# Reshaping a nanobody against an archaeal prolyl isomerase

Our target was peptidyl-prolyl cis-trans isomerase C from Archaea. The site combined helices, strands and loops, mixing nonpolar side chains with charged ones.

Target sequence: MGKNKYGKQYKAKGQNLKGSDRKGSPIKGGKMKASHILVEKFTKAQEIYENIKAGDNFEQLAHQHSICPSKKRGGNLGEFGKGDMVAEFWNATTKLKIGEISLPVKSTYGYHIIKRTG

Starting nanobody: QVQLVESGGGLVQPGGSLRLSCAASGRTFSDYSMNWVRQPPGKGLEWVSGINGDGSEITYADSVEGRFTIIRDNDKKMVYLQMTSLKTEDTAVYYCAKGPSSSRFGPGNYEGQGTQVTVSS

Predicted structure:
């Protein structure tokens, strides 16, 4: 599931684009908007992802579980440009359409569930 | 690109005090919230404290609230972390990191070398 899902939904190595390469929504003025939920462990991030897919409210899960101070605003990071965030976060966000959530994304901070909002 | 240089770390006894400094370069310092994060031995990064662009919103991790004070000086492009009542669990490399904007906190870049704080009797 995860490996095939990641490989099917993200750019495949060794192949040019074949309709399944993930392209996010356009980036206007070099900036995006997003929210996130940050947790220490991968298994917790997976659980949160599945809960969101099952209909749980993203912002409430951020308040309850995130270890980032953005939790006080439902995970809302506002607008940011390339270089404002760790590269792993920026790169994963570029692959999301507005309204999409990511699978767990690893950074030095831990594991992120990202919702692109702009 | 903003460059951040941390300094002021050292070896202190439990109960001691220390003031960390972060010198920023670049044109847009006040456009970003500024944060202190730390990496204890063998662990990932922990967020410690943050201050928004104009200094009107300040946040602390529960573990340091009441003991640490974050201060920013936009004219000098400096952020400080005044630490008091230090504990052995405060031992870490401390990094300065910018947030996503002047009004939001988040998983910002940290590009400096950090400054080592060691609290040991």
């Amino acid at each position: 599931m995860g490996k095939n899902k990641y490989g099917k939904q993200y750019k495949a190595k060794g192949q040019n684009l074949k309709g399944s390469d993930r392209k996010g929504s356009p980036i206007k003025g070099g900036k995006m908007k997003a929210s996130h939920i940050l947790v220490e462990k991968f298994t917790k991030a997976q659980e949160i992802y599945e809960n969101i897919k099952a209909g749980d409210n993203f912002e409430q899960l951020a308040h309850q579980h995130s270890i980032c101070p953005s939790k006080k605003r439902g995970g809302n990071l506002g607008e940011f440009g390339k270089g404002d965030m760790v590269a792993e976060f920026w790169n994963a966000t570029t692959k999301l359409k507005i309204g999409e959530i990511s699978l767990p994304v690893k950074s030095t901070y831990g594991y992120h569930i990202i919702k692109r909002t702009g | 690109q903003v460059q951040l240089v941390e300094s002021g770390g050292g070896l202190v006894q439990p109960g001691g005090s220390l003031r960390l400094s972060c010198a920023a370069s670049g044109r847009t310092f006040s456009d970003y919230s500024m944060n202190w994060v730390r990496q204890p031995p063998g662990k990932g990064l922990e967020w410690v404290s943050g201050i928004n662009g104009d200094g009107s919103e300040i946040t602390y991790a529960d573990s340091v609230e009441g003991r640490f004070t974050i201060i920013r000086d936009n004219d000098k492009k400096m952020v400080y972390l005044q630490m008091t009542s230090l504990k052995t669990e405060d031992t870490a490399v401390y990094y300065c990191a910018k947030g996503p904007s002047s009004s939001r906190f988040g998983p910002g870049n940290y590009e400096g070398q950090g400054t080592q704080v060691t609290v040991s009797s």

Numbering ran sequentially along each chain, without an antibody scheme. Every structure and outcome here was computed, and none was measured in a laboratory.

Initially, binder Pro107 nestled among target His36, Leu77, Met85, Phe89, Tyr109 and His112. Binder Trp47 and Phe105 rested against target Pro69, while binder Glu57 and Lys98 formed salt bridges with target Arg73 and Asp84, respectively. Each variant was built from the best design so far, which I'll call the reference, and compared with it.

## Lys98→Arg/Arg104→Thr

Consider Lys98→Arg/Arg104→Thr, which left predicted binding about the same. Threonine removed a positive charge beside target Arg73, but the salt bridges from binder positions 57 and 98 both disappeared. Less repulsion may have offset less attraction. The starting design remained the reference.

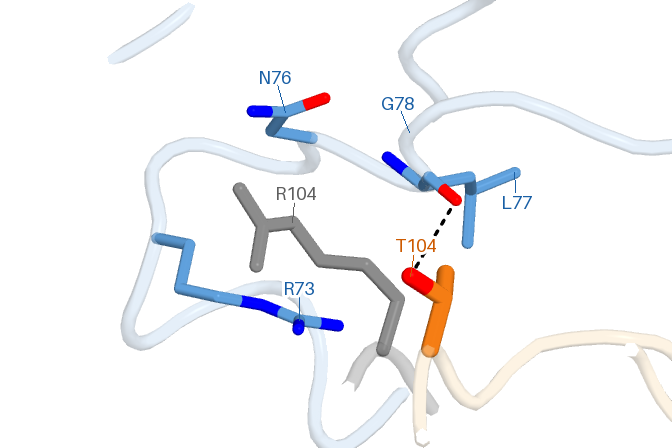
Arg104→Thr near target Arg73 and Leu77, with the old side chain gray, the new one orange and target residues blue. Only one of the repeated predictions is pictured each time, with dashes for its possible hydrogen bonds; a bond that most other predictions lack is treated as absent in the text.

## Lys98→Arg/Ser103→Asn/Gly108→Leu

The modelled grip of the Lys98→Arg/Ser103→Asn/Gly108→Leu variant tightened greatly. Leucine added nonpolar contact with target Met85 while keeping the backbone hydrogen bond to target Tyr109. Where serine had grazed target Arg73, asparagine bonded to the backbone of target Leu77, and arginine preserved the bridge to target Asp84. Any of them might have contributed, and all three entered the reference.

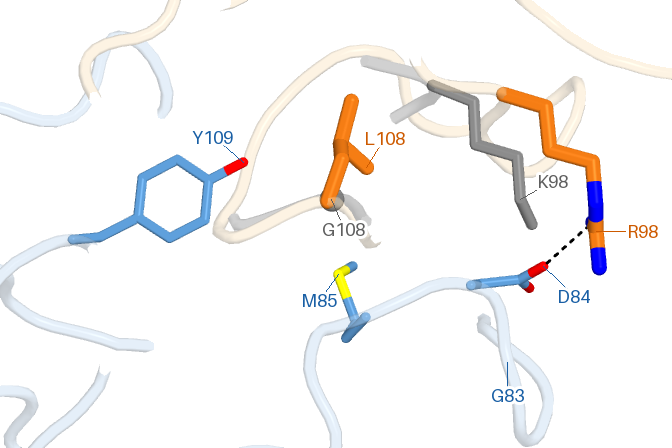
Gly108→Leu and Lys98→Arg with target Asp84, Met85 and Tyr109.

## Arg104→Thr/Asn109→Ala

With Arg104→Thr/Asn109→Ala swapped in, the nanobody ended up a stronger predicted binder. The arginine had no lasting partner by now, whereas threonine hydrogen-bonded to the backbone of target Leu77. Alanine surrendered a bond to target Gly83 but kept the backbone pairing with Asp84 and contact with Met85, suggesting that asparagine's amide was dispensable. Both replacements were carried forward.

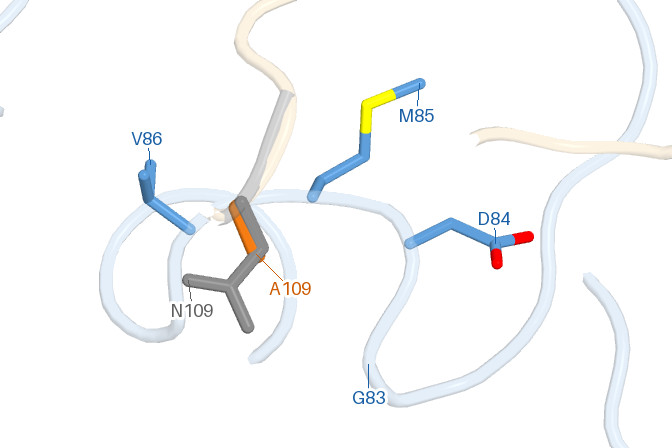
Asn109→Ala beside target Gly83, Asp84, Met85 and Val86.

## Gly99→Asn/Pro100→Asn/Thr104→Glu

For predicted binding, Gly99→Asn/Pro100→Asn/Thr104→Glu was harmful. The binder lost proline's fit against target Phe80 and Asp84, along with threonine's hydrogen bond to target Leu77. Either loss could have mattered, while binder position 99 merely skimmed Asp84 before and after.

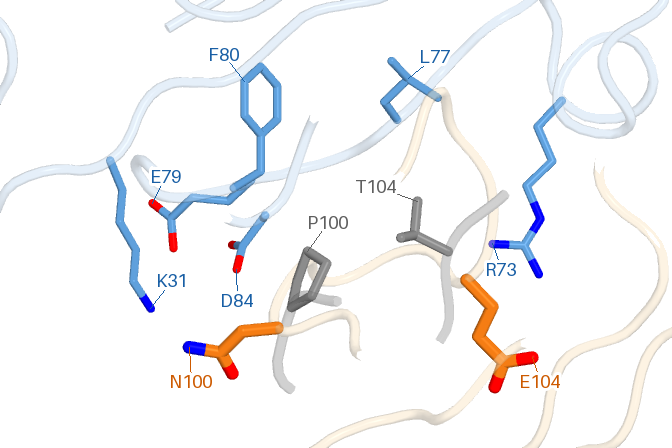
Pro100→Asn and Thr104→Glu with target Leu77, Phe80 and Asp84.

## Arg98→His/Pro100→Tyr

Here's what Arg98→His/Pro100→Tyr did: it sharply lowered predicted affinity. Histidine, shorter and usually neutral, lost the bridge to target Asp84. Tyrosine found extra contacts at target Leu77, Glu79 and Met85, but the nanobody shifted, and its Leu108 and Ala109 came off Met85. The bulky ring may have disturbed the surrounding fit.

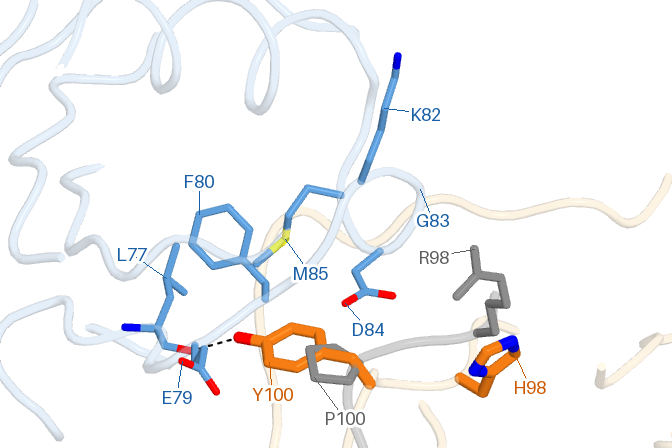
Pro100→Tyr and Arg98→His with target Glu79, Phe80, Asp84 and Met85.

## Ser33→Ala/Arg98→Lys/Thr104→Arg

Consider Ser33→Ala/Arg98→Lys/Thr104→Arg, which greatly worsened computed binding. Binder position 33 stayed out of contact, and lysine kept the bridge to target Asp84. Arginine, however, forfeited threonine's bond to target Leu77, and neighbouring binder Phe105 left target Ser70 and Arg73. A long cation may have been unwelcome near Arg73.

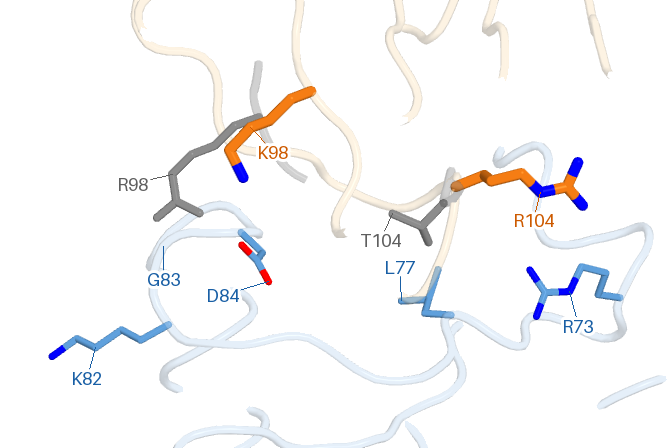
Arg98→Lys and Thr104→Arg with target Arg73, Leu77 and Asp84.

## Tyr32→His/Gly99→Arg

The predicted grip of the Tyr32→His/Gly99→Arg variant loosened. Both positions lost their faint touch on target Asp84, and the new positive charge found no partner. Binder Pro100 also left target Phe80, and binder Leu108 left target Met85, suggesting an indirect disturbance of the binding loop.

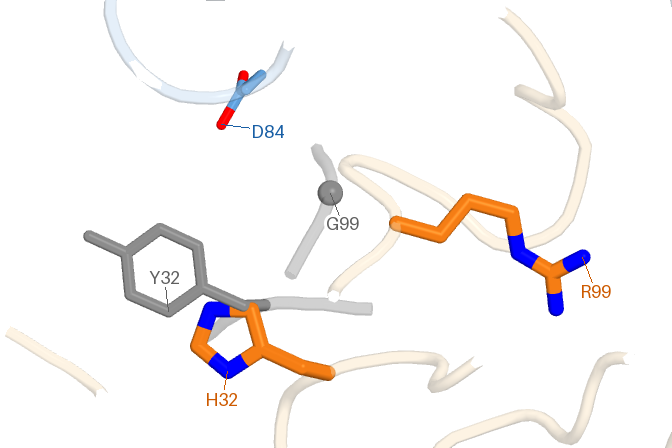
Gly99→Arg and Tyr32→His with target Asp84.

## Thr104→Asn/Ala109→Gly

Swapping in Thr104→Asn/Ala109→Gly gave a weaker predicted binder. Asparagine failed to keep threonine's bond to target Leu77. Glycine retained the backbone pairing with target Asp84 but, lacking alanine's methyl group, no longer leaned on target Met85. Its extra flexibility may also have carried a cost.

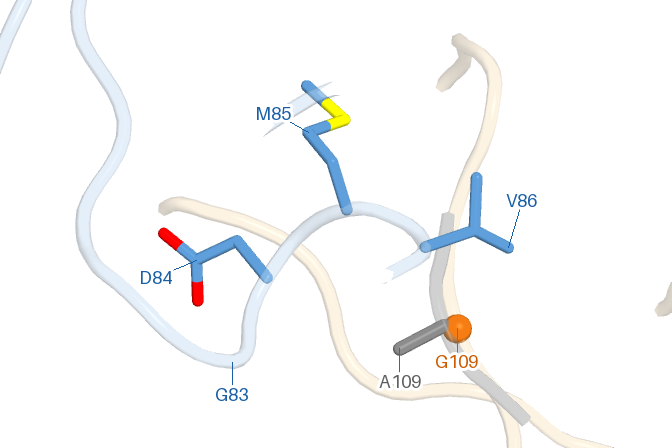
Ala109→Gly beside target Asp84 and Met85.

## Arg98→Tyr/Pro100→Leu

For modelled binding, Arg98→Tyr/Pro100→Leu was very harmful. Neutral tyrosine could not sustain the salt bridge to target Asp84. Leucine still met Asp84 but missed target Phe80, so nonpolar character alone apparently could not reproduce the fit of proline's ring.

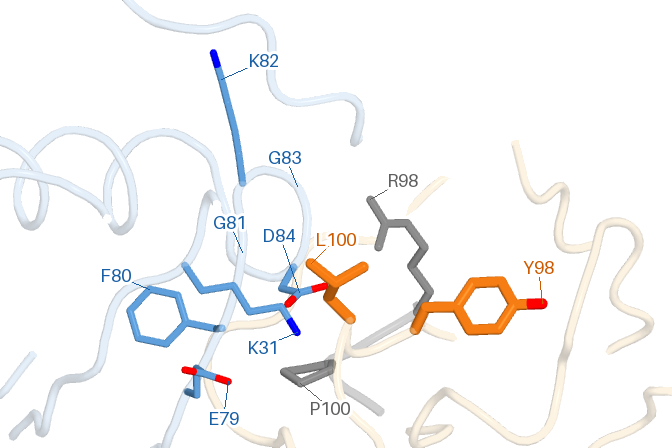
Pro100→Leu and Arg98→Tyr with target Phe80 and Asp84.

## Ile58→Thr/Thr59→Tyr

Here's what Ile58→Thr/Thr59→Tyr did: it raised predicted affinity. Neither position had held the target, but tyrosine now lay against target Lys72, whose long hydrocarbon stem can suit an aromatic ring. Position 58 remained out of contact, though an indirect contribution was possible. The backbone of binder Asn103 bonded to target Arg73, and binder Pro107 regained contact with target Leu77, while binder Phe105 left target Ser70 and Arg73.

Both replacements were kept. In this new reference, binder Arg98 lacked its salt bridge, and binder Thr104 only brushed target Leu77 and Met85.

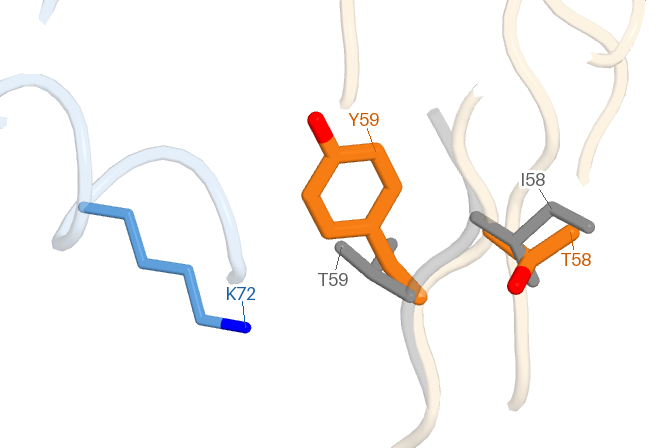
Thr59→Tyr and Ile58→Thr with target Lys72, the old binder overlaid on the new pose.

## Arg98→Tyr/Pro100→His/Asn103→Glu

Consider Arg98→Tyr/Pro100→His/Asn103→Glu, which made predicted binding much worse. Histidine kept proline's partners, adding contact with target Met85 and a hydrogen bond to target Asp84. Glutamate preserved the backbone bond to target Arg73, and binder position 98 stayed unengaged. These contacts did not explain the drop.

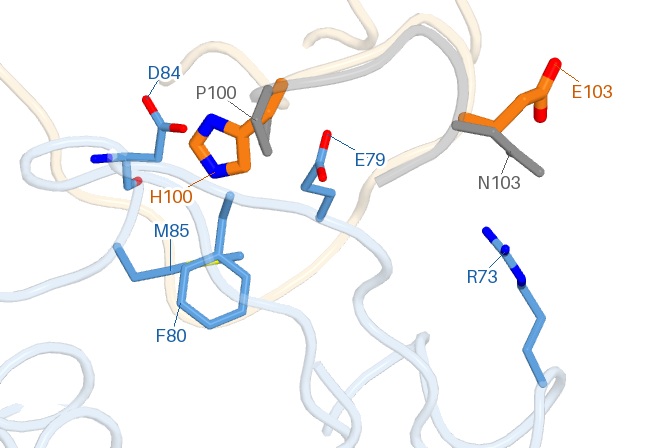
Pro100→His and Asn103→Glu with target Arg73, Phe80, Asp84 and Met85.

## Tyr59→Trp/Pro100→Lys

The computed grip of the Tyr59→Trp/Pro100→Lys variant loosened drastically. Tryptophan, although aromatic, lost tyrosine's contact with target Lys72. Lysine traded proline's packing for a bridge to target Asp84 but approached target Lys31, where repulsion probably worked against it. Binder Asn103 also lost its bond to target Arg73.

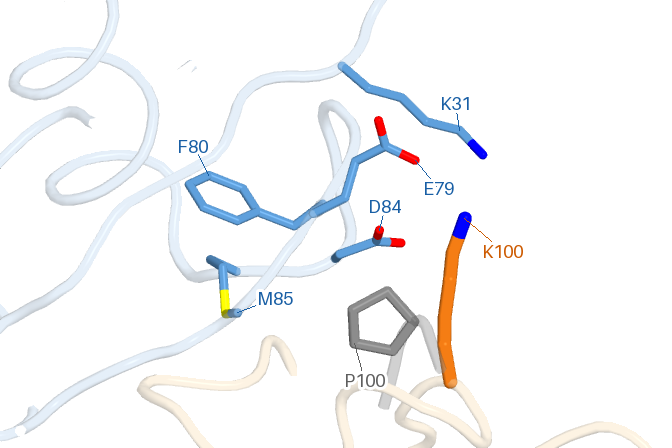
Pro100→Lys with target Lys31, Phe80 and Asp84.

## Asn103→Gln/Thr104→Glu

With Asn103→Gln/Thr104→Glu, the nanobody ended up a weaker binder in the prediction. Glutamate replaced threonine's light contacts with a salt bridge to target Arg73, but glutamine lost the backbone bond to that residue. The new charge pair may not have repaid that loss and the cost of shedding water.

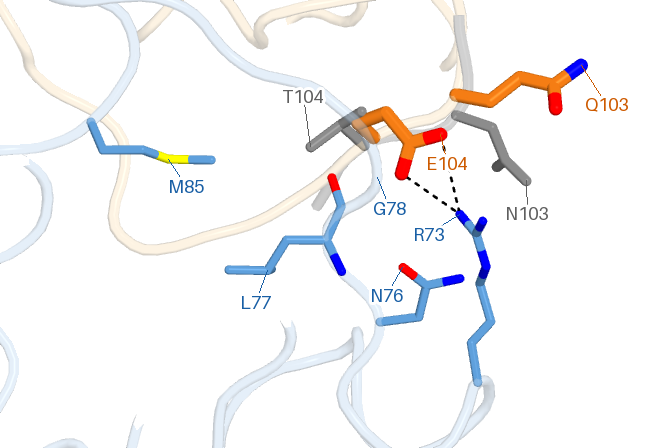
Thr104→Glu and Asn103→Gln with target Arg73, Leu77 and Met85.

## Arg98→Lys/Pro100→Asn/Asn103→Glu

For expected binding, Arg98→Lys/Pro100→Asn/Asn103→Glu was harmful. Yet asparagine added bonds to the target backbone at Leu77 and Glu79, glutamate gained a bridge to target Arg73, and lysine grazed target Asp84. The contacts offered no explanation, although losing proline's rigidity was one possibility.

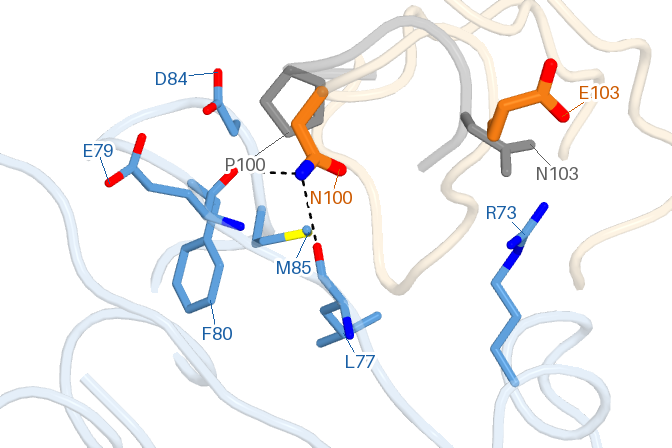
Pro100→Asn and Asn103→Glu with target Arg73, Leu77 and Glu79.

## Tyr59→Thr/Asn103→Ser/Thr104→Asn

Here's what Tyr59→Thr/Asn103→Ser/Thr104→Asn did: it lowered modelled affinity. The smaller residues at binder positions 59 and 103 let go of target Lys72 and Arg73, respectively. Binder Asn104 bonded to the backbone of target Leu77, but binder Pro107 slipped off that leucine. The losses apparently outweighed the gains.

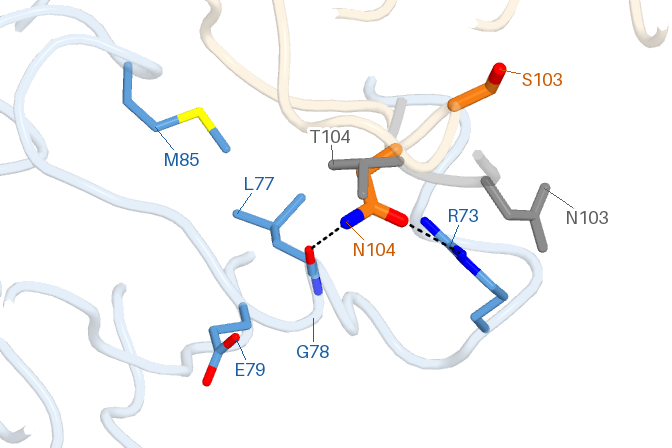
Thr104→Asn and Asn103→Ser with target Arg73 and Leu77.

## Pro100→Lys/Thr104→Met

Consider Pro100→Lys/Thr104→Met, which severely worsened predicted binding. Lysine abandoned target Phe80 and scarcely reached target Gly83 and Asp84, while methionine lost even threonine's glancing contacts. The nanobody moved, and its Asn103 lost the bond to target Arg73, suggesting that the loop accommodated this longer pair poorly.

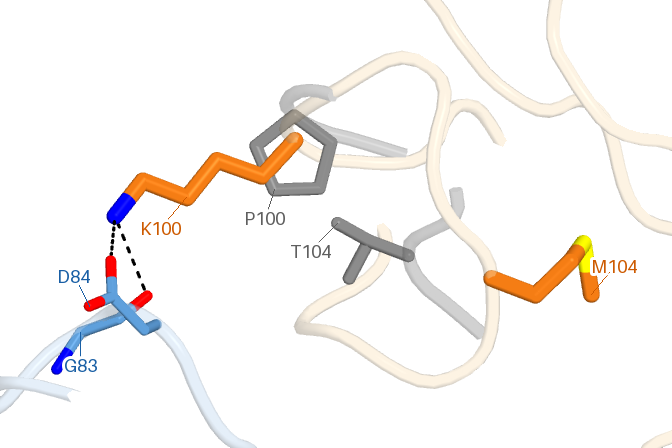
Pro100→Lys and Thr104→Met with target Gly83 and Asp84, the old binder overlaid on the new pose.

## What the predictions favored

The best design was the Ile58→Thr/Thr59→Tyr variant, which also carried Lys98→Arg/Ser103→Asn/Arg104→Thr/Gly108→Leu/Asn109→Ala. It was predicted to bind far better than the start, with a confidently modelled interface.

Its sequence: QVQLVESGGGLVQPGGSLRLSCAASGRTFSDYSMNWVRQPPGKGLEWVSGINGDGSETYYADSVEGRFTIIRDNDKKMVYLQMTSLKTEDTAVYYCARGPSSNTFGPLAYEGQGTQVTVSS

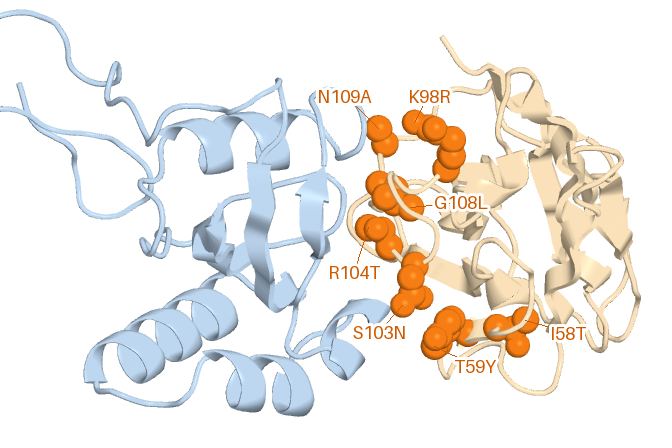
The final complex, with the target pale blue, the binder pale orange and side chains that differ from the start as orange spheres.

So what did this target want? The predictions favored binder Pro107 in the largely nonpolar cluster, followed by Leu108 and a small Ala109 against target Met85, all three making backbone hydrogen bonds. Around them, binder Leu45 met target Thr108 and Tyr109, binder Trp47 and Phe105 covered target Pro69, and binder Tyr59 reached target Lys72. Binder positions 45, 47, 105 and 107 were never varied, so their case rested on contacts alone.

The predictions also favored compact polar residues at binder positions 103 and 104, and proline at 100 against target Phe80 and Asp84. Every variant lacking that proline fared worse, though each carried other replacements too. Arginine at binder position 98 accompanied every gain, even though its salt bridge did not last.

The choices to avoid, judging from these combined replacements, were removing binder Pro100, enlarging Gly99, and putting rings at 98 or long or charged side chains at 104. Extra salt bridges and hydrogen bonds often accompanied weaker predicted binding, so the predictions favored adding packing while preserving the loop's existing fit.